Student: The target is a bacterial N-formylglutamate amidohydrolase: MTTFLFSCEHATCAVPEAHRELFRGAEDEVASTAGWEPGSLNLAQAFSMKFRTPLVHGDVTRLLIDLEQDGDARWSRFSLKLPEATRAKLIERHERPFRTQLAQRIGGDLQRHAAVLHVMIHTSAEIDGRVLLETPPQAPLAESIAAAWRGLLHSAEVDVLHVRGVEPAAAPAHLVREFPAAQYAQLRLTAAQSFFLEGRPWRWETLKKVLLDSLARAVAETDALSAPESPSTAPG

The starting binder is a nanobody: QLQLVESGGGLVQAGGSMRLSCAASGSISGLVMGWHRQAPGKQRELVAAIYRRSTRYDDSVKGRFTISRDNTKNTVYLQMNSLKVEDTAVYYCARSDGFDSEPDYWGQGTQVTVSS

Here is the predicted structure of the unmutated complex.
């Protein structure tokens, strides 16, 4: 009924060889949480493997080009210094393939499935010991899934918040506008980096397992409530 | 349960500045926190809200008020500059589960009085 799509916008702090000089002297900043979201790719890969769906992920530091943003917000104080022609090539090489891949997968999946759940996978150093599930305004399908997921996570003793009415960042907002909310559920997952900090890797492995198992159950429960009883002959 | 305690209110002359603080009894990281105010005879209204790095302001206070947070101190602030008599109200700290959601936890409020 509902199929899965996973993305990870800030997956890596990689700097292409051609732009290494741009960050000379700032290598620590690029490696820090300013340049990427540590743990996010590891988590996103776990979702991709569990649900047997390909992962769409970023391939360069967000300090070169931020895949969640549009316009001038794409560029950090470093990459804003690049000539306009060079920035146009960064859009063509990194942003356009990322966005096109997401839109094409959603469109293709909707030809075969009633709905797509798109979970954007993130981590943050700015939250502590907590998981956030963000849903856009006026998104009843996303809200139903997030509420079920939150309930299961809460029962597993995960400190989880479902934050409703959160305007997506500029890039994912394009997808919300392009696809009907009844068919495309967008959800932003953010896990606190404290789950893998301080030398306790079993906390991260436990969190990952709970996240995966609870999402599978949340979607199955939500699909069961929405299943049509007699699709061609049902009254009203 | 989360408890919210406001401080920093008082009497100030028009054109002056004041900073309100809201101390939370637990972690506020990842919460939608806000300031609301209630003037005499009026309904309580949103003044400012903050979620992570995103902020929202009522049009009547844009450019004059700044909401901020310190997650390590579990504290939310409202810096109020260029105060007007119309800003006179009881100011409440609040938590909600969304920018457009009704708050589910409230402080007891702090009075701000702006004299002409």
């Amino acid at each position: 009924m509902t199929t899965f799509l996973f993305s990870c916008e800030h997956a890596t702090c990689a700097v292409p060889e051609a732009h290494r000089e741009l960050f000379r002297g700032a290598e620590d900043e690029v490696a820090s949480t300013a340049g990427w979201e540590p743990g996010s790719l590891n988590l996103a890969q776990a979702f991709s493997m569990k649900f047997r769906t390909p992962l769409v992920h970023g391939d360069v530091t967000r300090l070169l080009i931020d895949l969640e943003q549009d316009g001038d917000a794409r560029w950090s104080r470093f990459s804003l210094k690049l000539p306009e022609a060079t920035r146009a090539k960064l859009i063509e090489r990194h942003e356009r393939p990322f966005r096109t891949q997401l839109a094409q997968r959603i469109g293709g999946d909707l030809q075969r499935h009633a709905a797509v759940l798109h979970v954007m996978i993130h981590t943050s150093a700015e939250i502590d010991g907590r998981v956030l599930l963000e849903t856009p305004p006026q998104a009843p399908l996303a809200e139903s899934i997030a509420a079920a997921w939150r309930g299961l996570l809460h029962s597993a003793e995960v400190d989880v918040l479902h934050v409703r009415g959160v305007e997506p960042a500029a890039a994912p907002a394009h997808l919300v506008r392009e696809f009907p909310a009844a068919q495309y559920a967008q959800l932003r997952l953010t896990a606190a980096q404290s789950f893998f900090l301080e030398g306790r890797p079993w906390r991260w492995e436990t969190l990952k397992k709970v996240l995966l198992d609870s999402l599978a159950r949340a979607v199955a429960e939500t699909d069961a409530l929405s299943a049509p009883e007699s699709p061609s002959t049902a009254p009203g | 349960q989360l408890q919210l305690v406001e401080s920093g209110g008082g009497l100030v002359q028009a054109g002056g500045s004041m900073r309100l603080s809201c101390a939370a009894s637990g972690s506020i990281s990842g919460l939608v926190m806000g300031w609301h105010r209630q003037a005499p005879g009026k309904q309580r209204e949103l003044v400012a809200a903050i979620y992570r790095r995103s902020t929202r302001y009522d049009d009547s206070v844009k450019g004059r008020f700044t909401i901020s947070r310190d997650n390590t101190k579990n504290t939310v602030y409202l810096q109020m500059n260029s105060l007007k008599v119309e800003d006179t109200a009881v100011y409440y700290c609040a938590r909600s589960d969304g920018f457009d959601s009704e708050p589910d936890y409230w402080g007891q409020g702090t009075q701000v009085t702006v004299s002409s």

Where do they meet?

Tutor: All structures and binding effects here are computed predictions, not measurements. Numbering is sequential along each chain, with no antibody scheme. The site spans target strands and loops, mixing charged E126, R130, E134 and R164 with nonpolar L132, L161, V163 and V166. The binder's CDR1 lies by R130 and L161, CDR2 reaches E126 and the patch around E134, and CDR3 meets R164.

Student: What does V32Y do in the binder's CDR1?

Tutor: It gives a better predicted binder and becomes the running best. V32 only grazes target V163, and Y32 has no steady target contact, so the benefit may be indirect. Elsewhere, binder S27 gains a hydrogen bond to target R130, and binder F99 now rests against target G165 and V166.

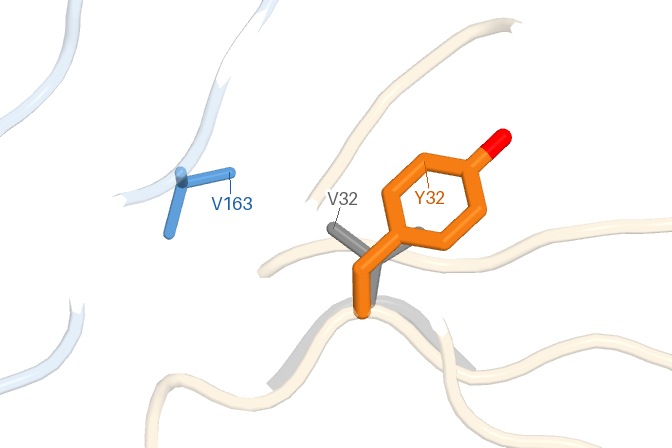
V32Y near target V163, with the old side chain gray, the new one orange and target residues blue. In every panel, a dashed line is a polar contact in that particular model; a bond that most other predictions lack is treated as absent in the text.

Student: Keeping Y32, what about Y51L in CDR2?

Tutor: That is a much poorer predicted binder. Y51 hydrogen-bonds to target E134 and lies against E134 and V163; with leucine, no reliable pose emerges. Leucine lacks both the hydroxyl and the ring, and either could matter on this partly polar surface.

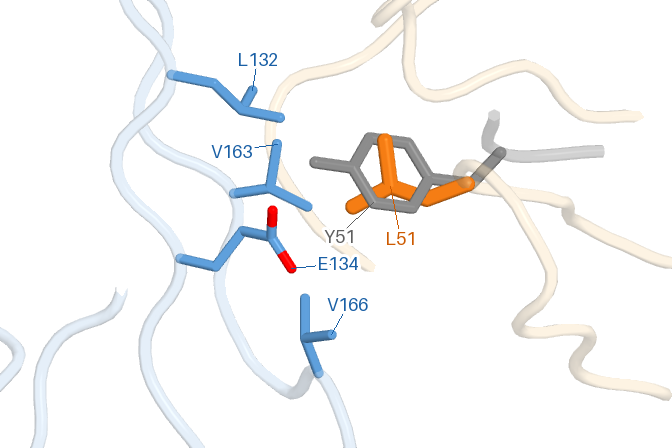
Y51L with target L132, E134, V163 and V166.

Student: And R52N, next door?

Tutor: R52N makes a far poorer predicted binder. Arginine lies along target L132 and forms a salt bridge with E134, despite the target's positive R188 nearby. The variant cannot be placed confidently, perhaps because short, neutral asparagine replaces neither interaction.

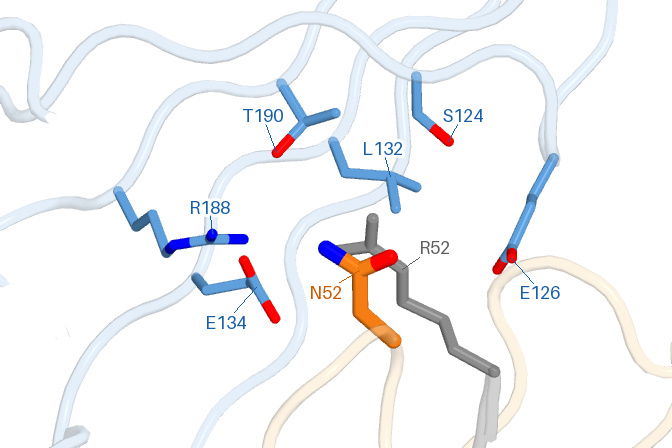
R52N with target residues including L132, E134 and R188.

Student: How does L31W fare in CDR1?

Tutor: It is a much poorer predicted binder. Tryptophan contacts target L161 as leucine does, but binder S27 loses its hydrogen bonds to target R130, and binder S29 its bond to the target's D128 backbone. The bulky ring may displace the loop.

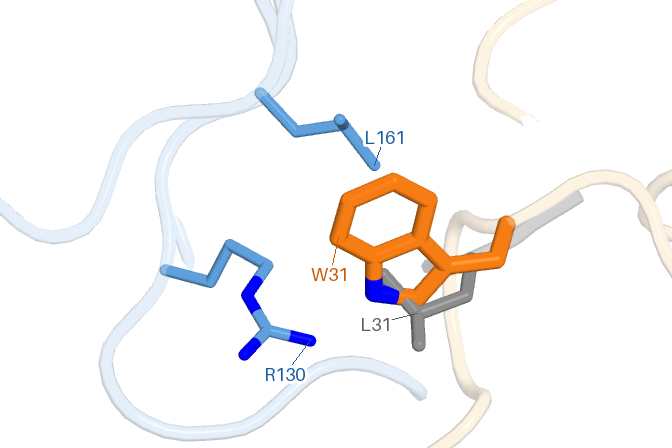
L31W beside target R130 and L161.

Student: What happens with I28E, in the same loop?

Tutor: The result is a far poorer predicted binder. I28 only brushes target R130, and although glutamate could in principle pair with arginine, the variant has no dependable pose. So slight a contact doesn't explain the loss.

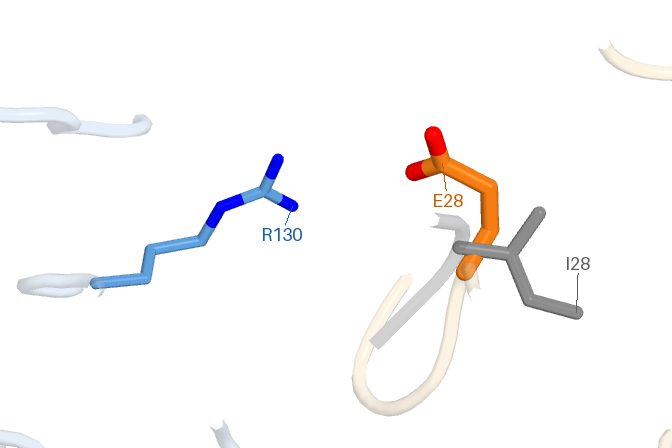
I28E beside target R130.

Student: And its neighbor, with S29D?

Tutor: Also a much poorer predicted binder. S29 hydrogen-bonds to the target's D128 backbone and, through its own backbone, to target R130. Aspartate leaves the pose uncertain; it lacks serine's hydroxyl donor, and its charge may be unwelcome near the target's acidic E126 and D128.

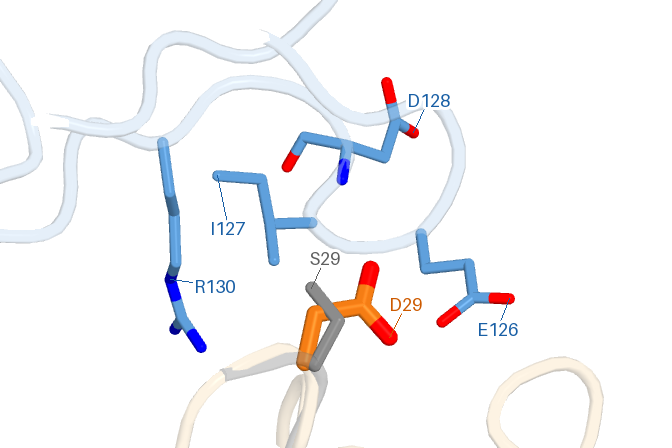
S29D with target E126, I127, D128 and R130.

Student: What does S101I do in CDR3?

Tutor: This edit yields a better predicted binder, so the running best becomes V32Y+S101I. Serine's hydrogen bond to target R164 gives way to isoleucine packing against that residue. Arginine has a hydrocarbon stem, and covering it may be worth more than a hydrogen bond that water can also supply.

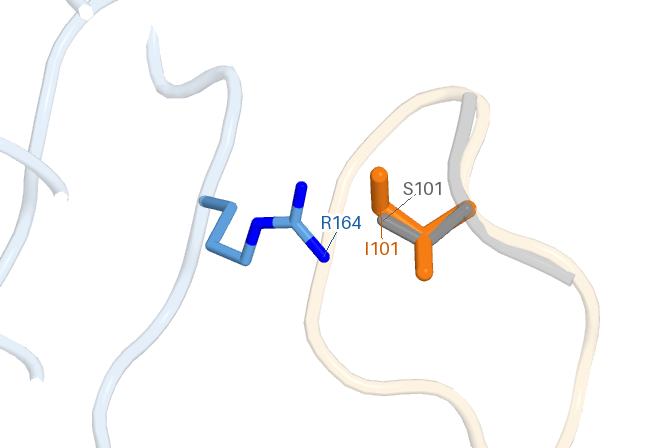
S101I beside target R164.

Student: On that background, how about I28V?

Tutor: It is a far poorer predicted binder. Valine is just one carbon smaller, yet no trustworthy pose results. Isoleucine's faint contact with target R130 doesn't account for this; together with I28E, it suggests that I28 supports the shape of CDR1.

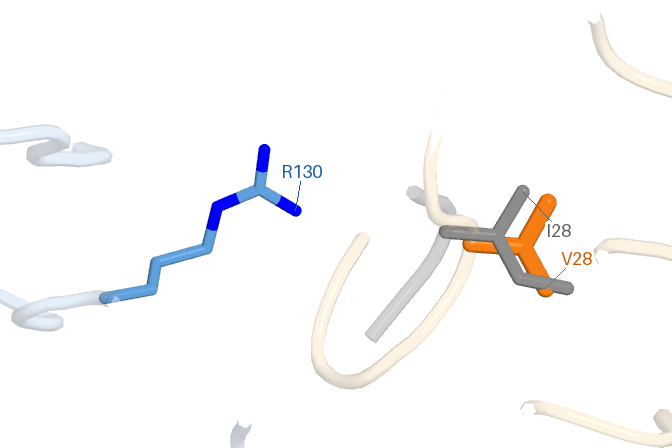
I28V near target R130, with the variant laid onto the earlier design's pose.

Student: And S27D, just before it?

Tutor: S27D gives a poorer predicted binder. Aspartate keeps the backbone hydrogen bond to target R130 and replaces serine's other hydrogen bond with a salt bridge and packing. Those contacts look favorable and don't explain the result, though stripping water from a charge may carry a cost.

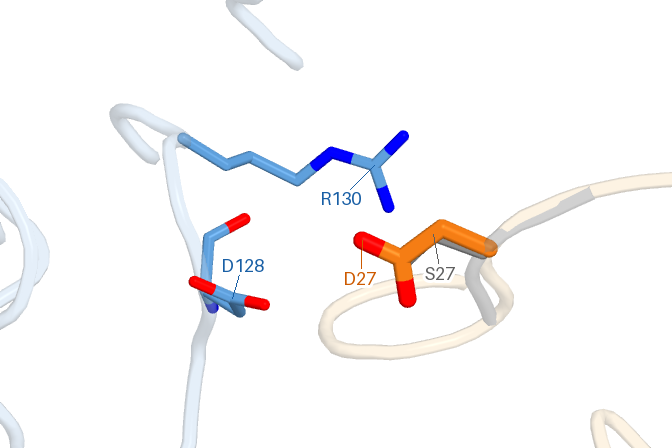
S27D with target D128 and R130.

Student: What about I101W in CDR3?

Tutor: That trial produces a much poorer predicted binder. Isoleucine's packing against target R164 disappears, and tryptophan finds no lasting target contact, perhaps being too large to fit. Binder D100 gains a salt bridge to R164, evidently without compensating.

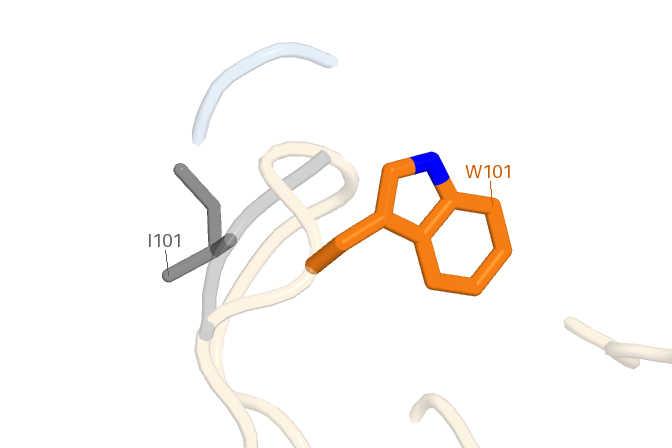
I101W, with the old binder laid onto the new pose and no target residue close enough to draw.

Student: How does D97L fare in that loop?

Tutor: The variant is a far poorer predicted binder. D97 bonds backbone to backbone with target R164, whereas leucine sits against target I127 and R130. Binder S27 loses its backbone bond to R130, and binder I101 its packing on R164, suggesting that the binder shifts on the site.

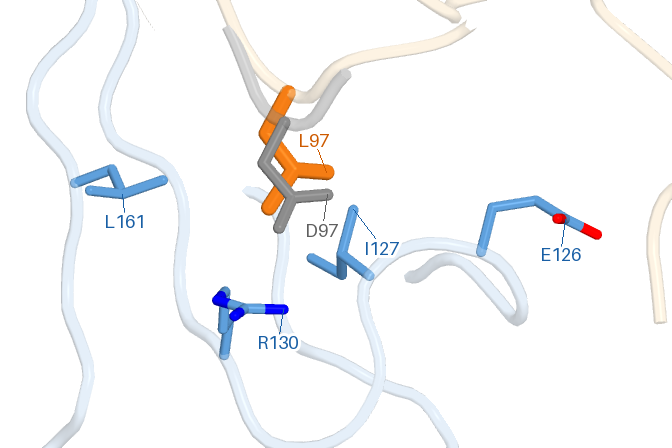
D97L with target E126, I127, R130 and L161, the old binder laid onto the new pose.

Student: And L31Y in CDR1?

Tutor: It makes a much poorer predicted binder. Tyrosine retains the contact with target L161, but binder S27 loses its backbone bond to target R130, and binder S29 switches from the target's D128 backbone to that of E126. As with tryptophan, a ring seems to disturb the neighbors.

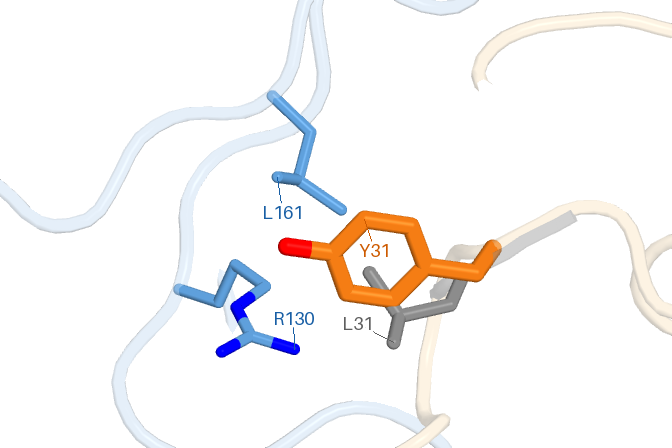
L31Y beside target R130 and L161.

Student: What does R52K do in CDR2?

Tutor: Lysine gives a poorer predicted binder. It keeps the salt bridge to target E134 and remains near R188, but loses arginine's packing against L132. Charge alone therefore appears to supply only part of what arginine offers.

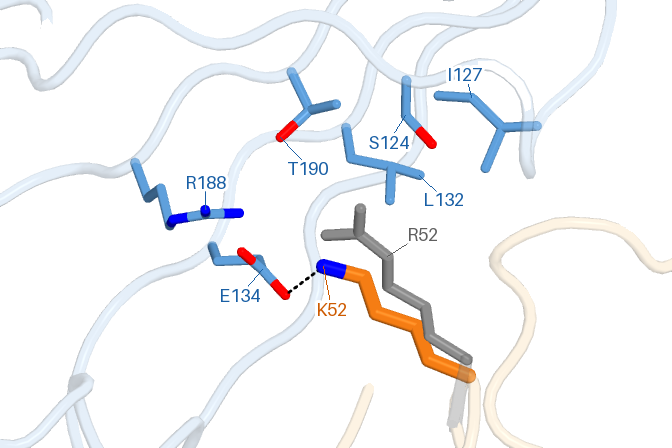
R52K with target residues including L132, E134 and R188.

Student: How about F99L in CDR3?

Tutor: F99L is a much poorer predicted binder. F99 makes a backbone-to-backbone bond with target R164 and covers G165 and V166, while leucine merely skims R164 and G165. Binder D97 gains a salt bridge with R164, but the broad ring seems important for seating this loop.

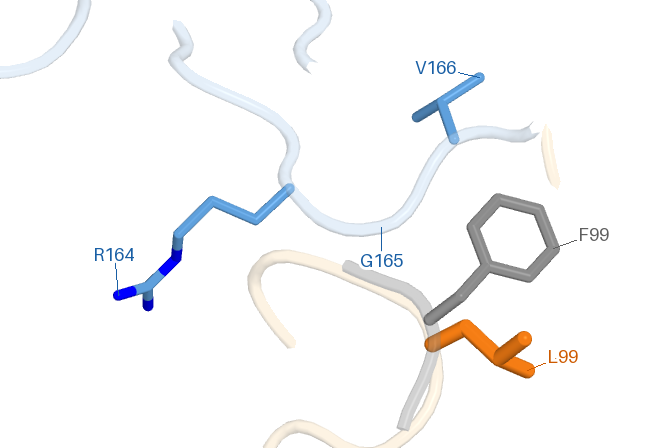
F99L with target R164, G165 and V166.

Student: What happens with R52E?

Tutor: It yields a far poorer predicted binder. The salt bridge to target E134 goes, and glutamate scarcely reaches E126, I127 and L132. Binder S29 also loses its bond to the target's D128 backbone. Repulsion from target E134 plausibly outweighs any attraction to R188.

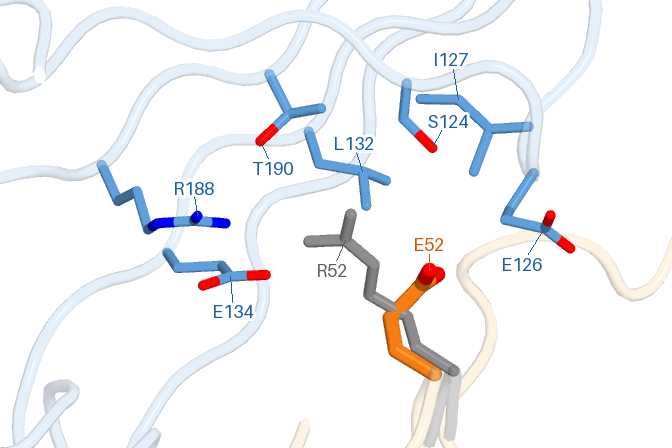
R52E with target residues including E126, I127, L132, E134 and R188.

Student: And L31I?

Tutor: A much poorer predicted binder results. Leucine nestles against target L161, but isoleucine only grazes L161 and R130, although binder R53 gains packing against target E126. These side chains are isomers, so the position of the branch probably matters.

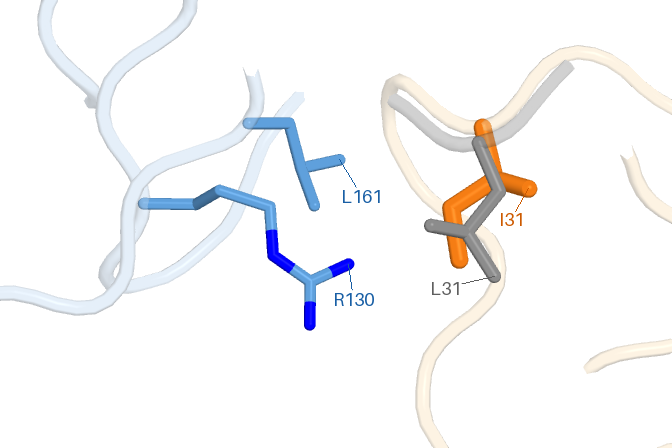
L31I beside target R130 and L161.

Student: What about R52S?

Tutor: Serine makes a far poorer predicted binder. Where arginine engages target L132 and E134, this variant has no convincing pose. That fits the other edits here: both reach and positive charge appear necessary.

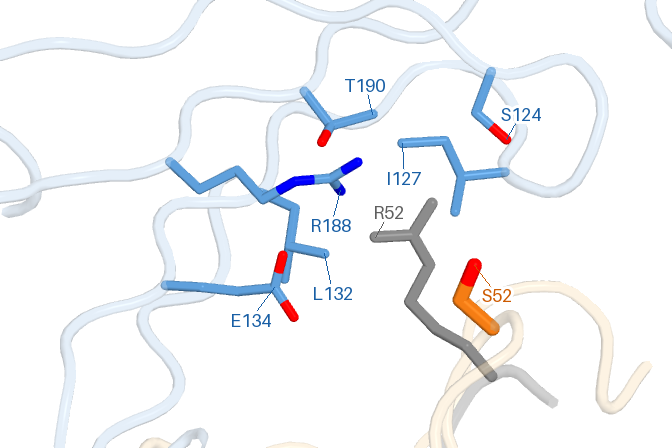
R52S with target residues including L132, E134 and R188.

Student: Which design is best overall?

Tutor: V32Y+S101I, a far better predicted binder than the start, with a confidently modeled interface. Its sequence is: QLQLVESGGGLVQAGGSMRLSCAASGSISGLYMGWHRQAPGKQRELVAAIYRRSTRYDDSVKGRFTISRDNTKNTVYLQMNSLKVEDTAVYYCARSDGFDIEPDYWGQGTQVTVSS

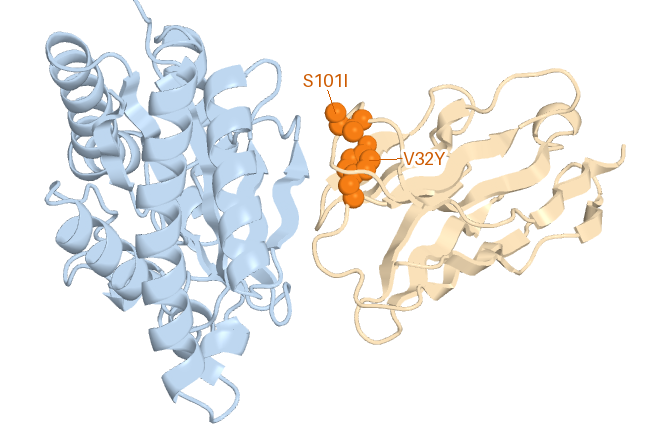
The whole final complex, with the target pale blue, the binder pale orange and the V32Y+S101I side chains as orange spheres.

Student: So what does this target want from a binder?

Tutor: In CDR1, the predictions favor small hydroxyl side chains, S27 and S29, bonding to target R130 and D128, and leucine at 31 against target L161. I28 and Y32 are preferred too, possibly for loop shape.

In CDR2, they favor Y51's hydroxyl-bearing ring and R52's long, positive side chain, which engage target E134 and nearby nonpolar residues. Binder R53 and framework N71 contact target E126, though no trial tests them.

In CDR3, they favor D97 and F99 pairing with the target's R164 backbone, an aromatic ring at 99 over target G165 and V166, and aliphatic I101 against R164.

They disfavor rings or altered branching at binder position 31, acids at 27 through 29, valine at 28, leucine at 51, 97 or 99, and tryptophan at 101. At 52, they argue against short or acidic side chains, and even lysine falls short of arginine.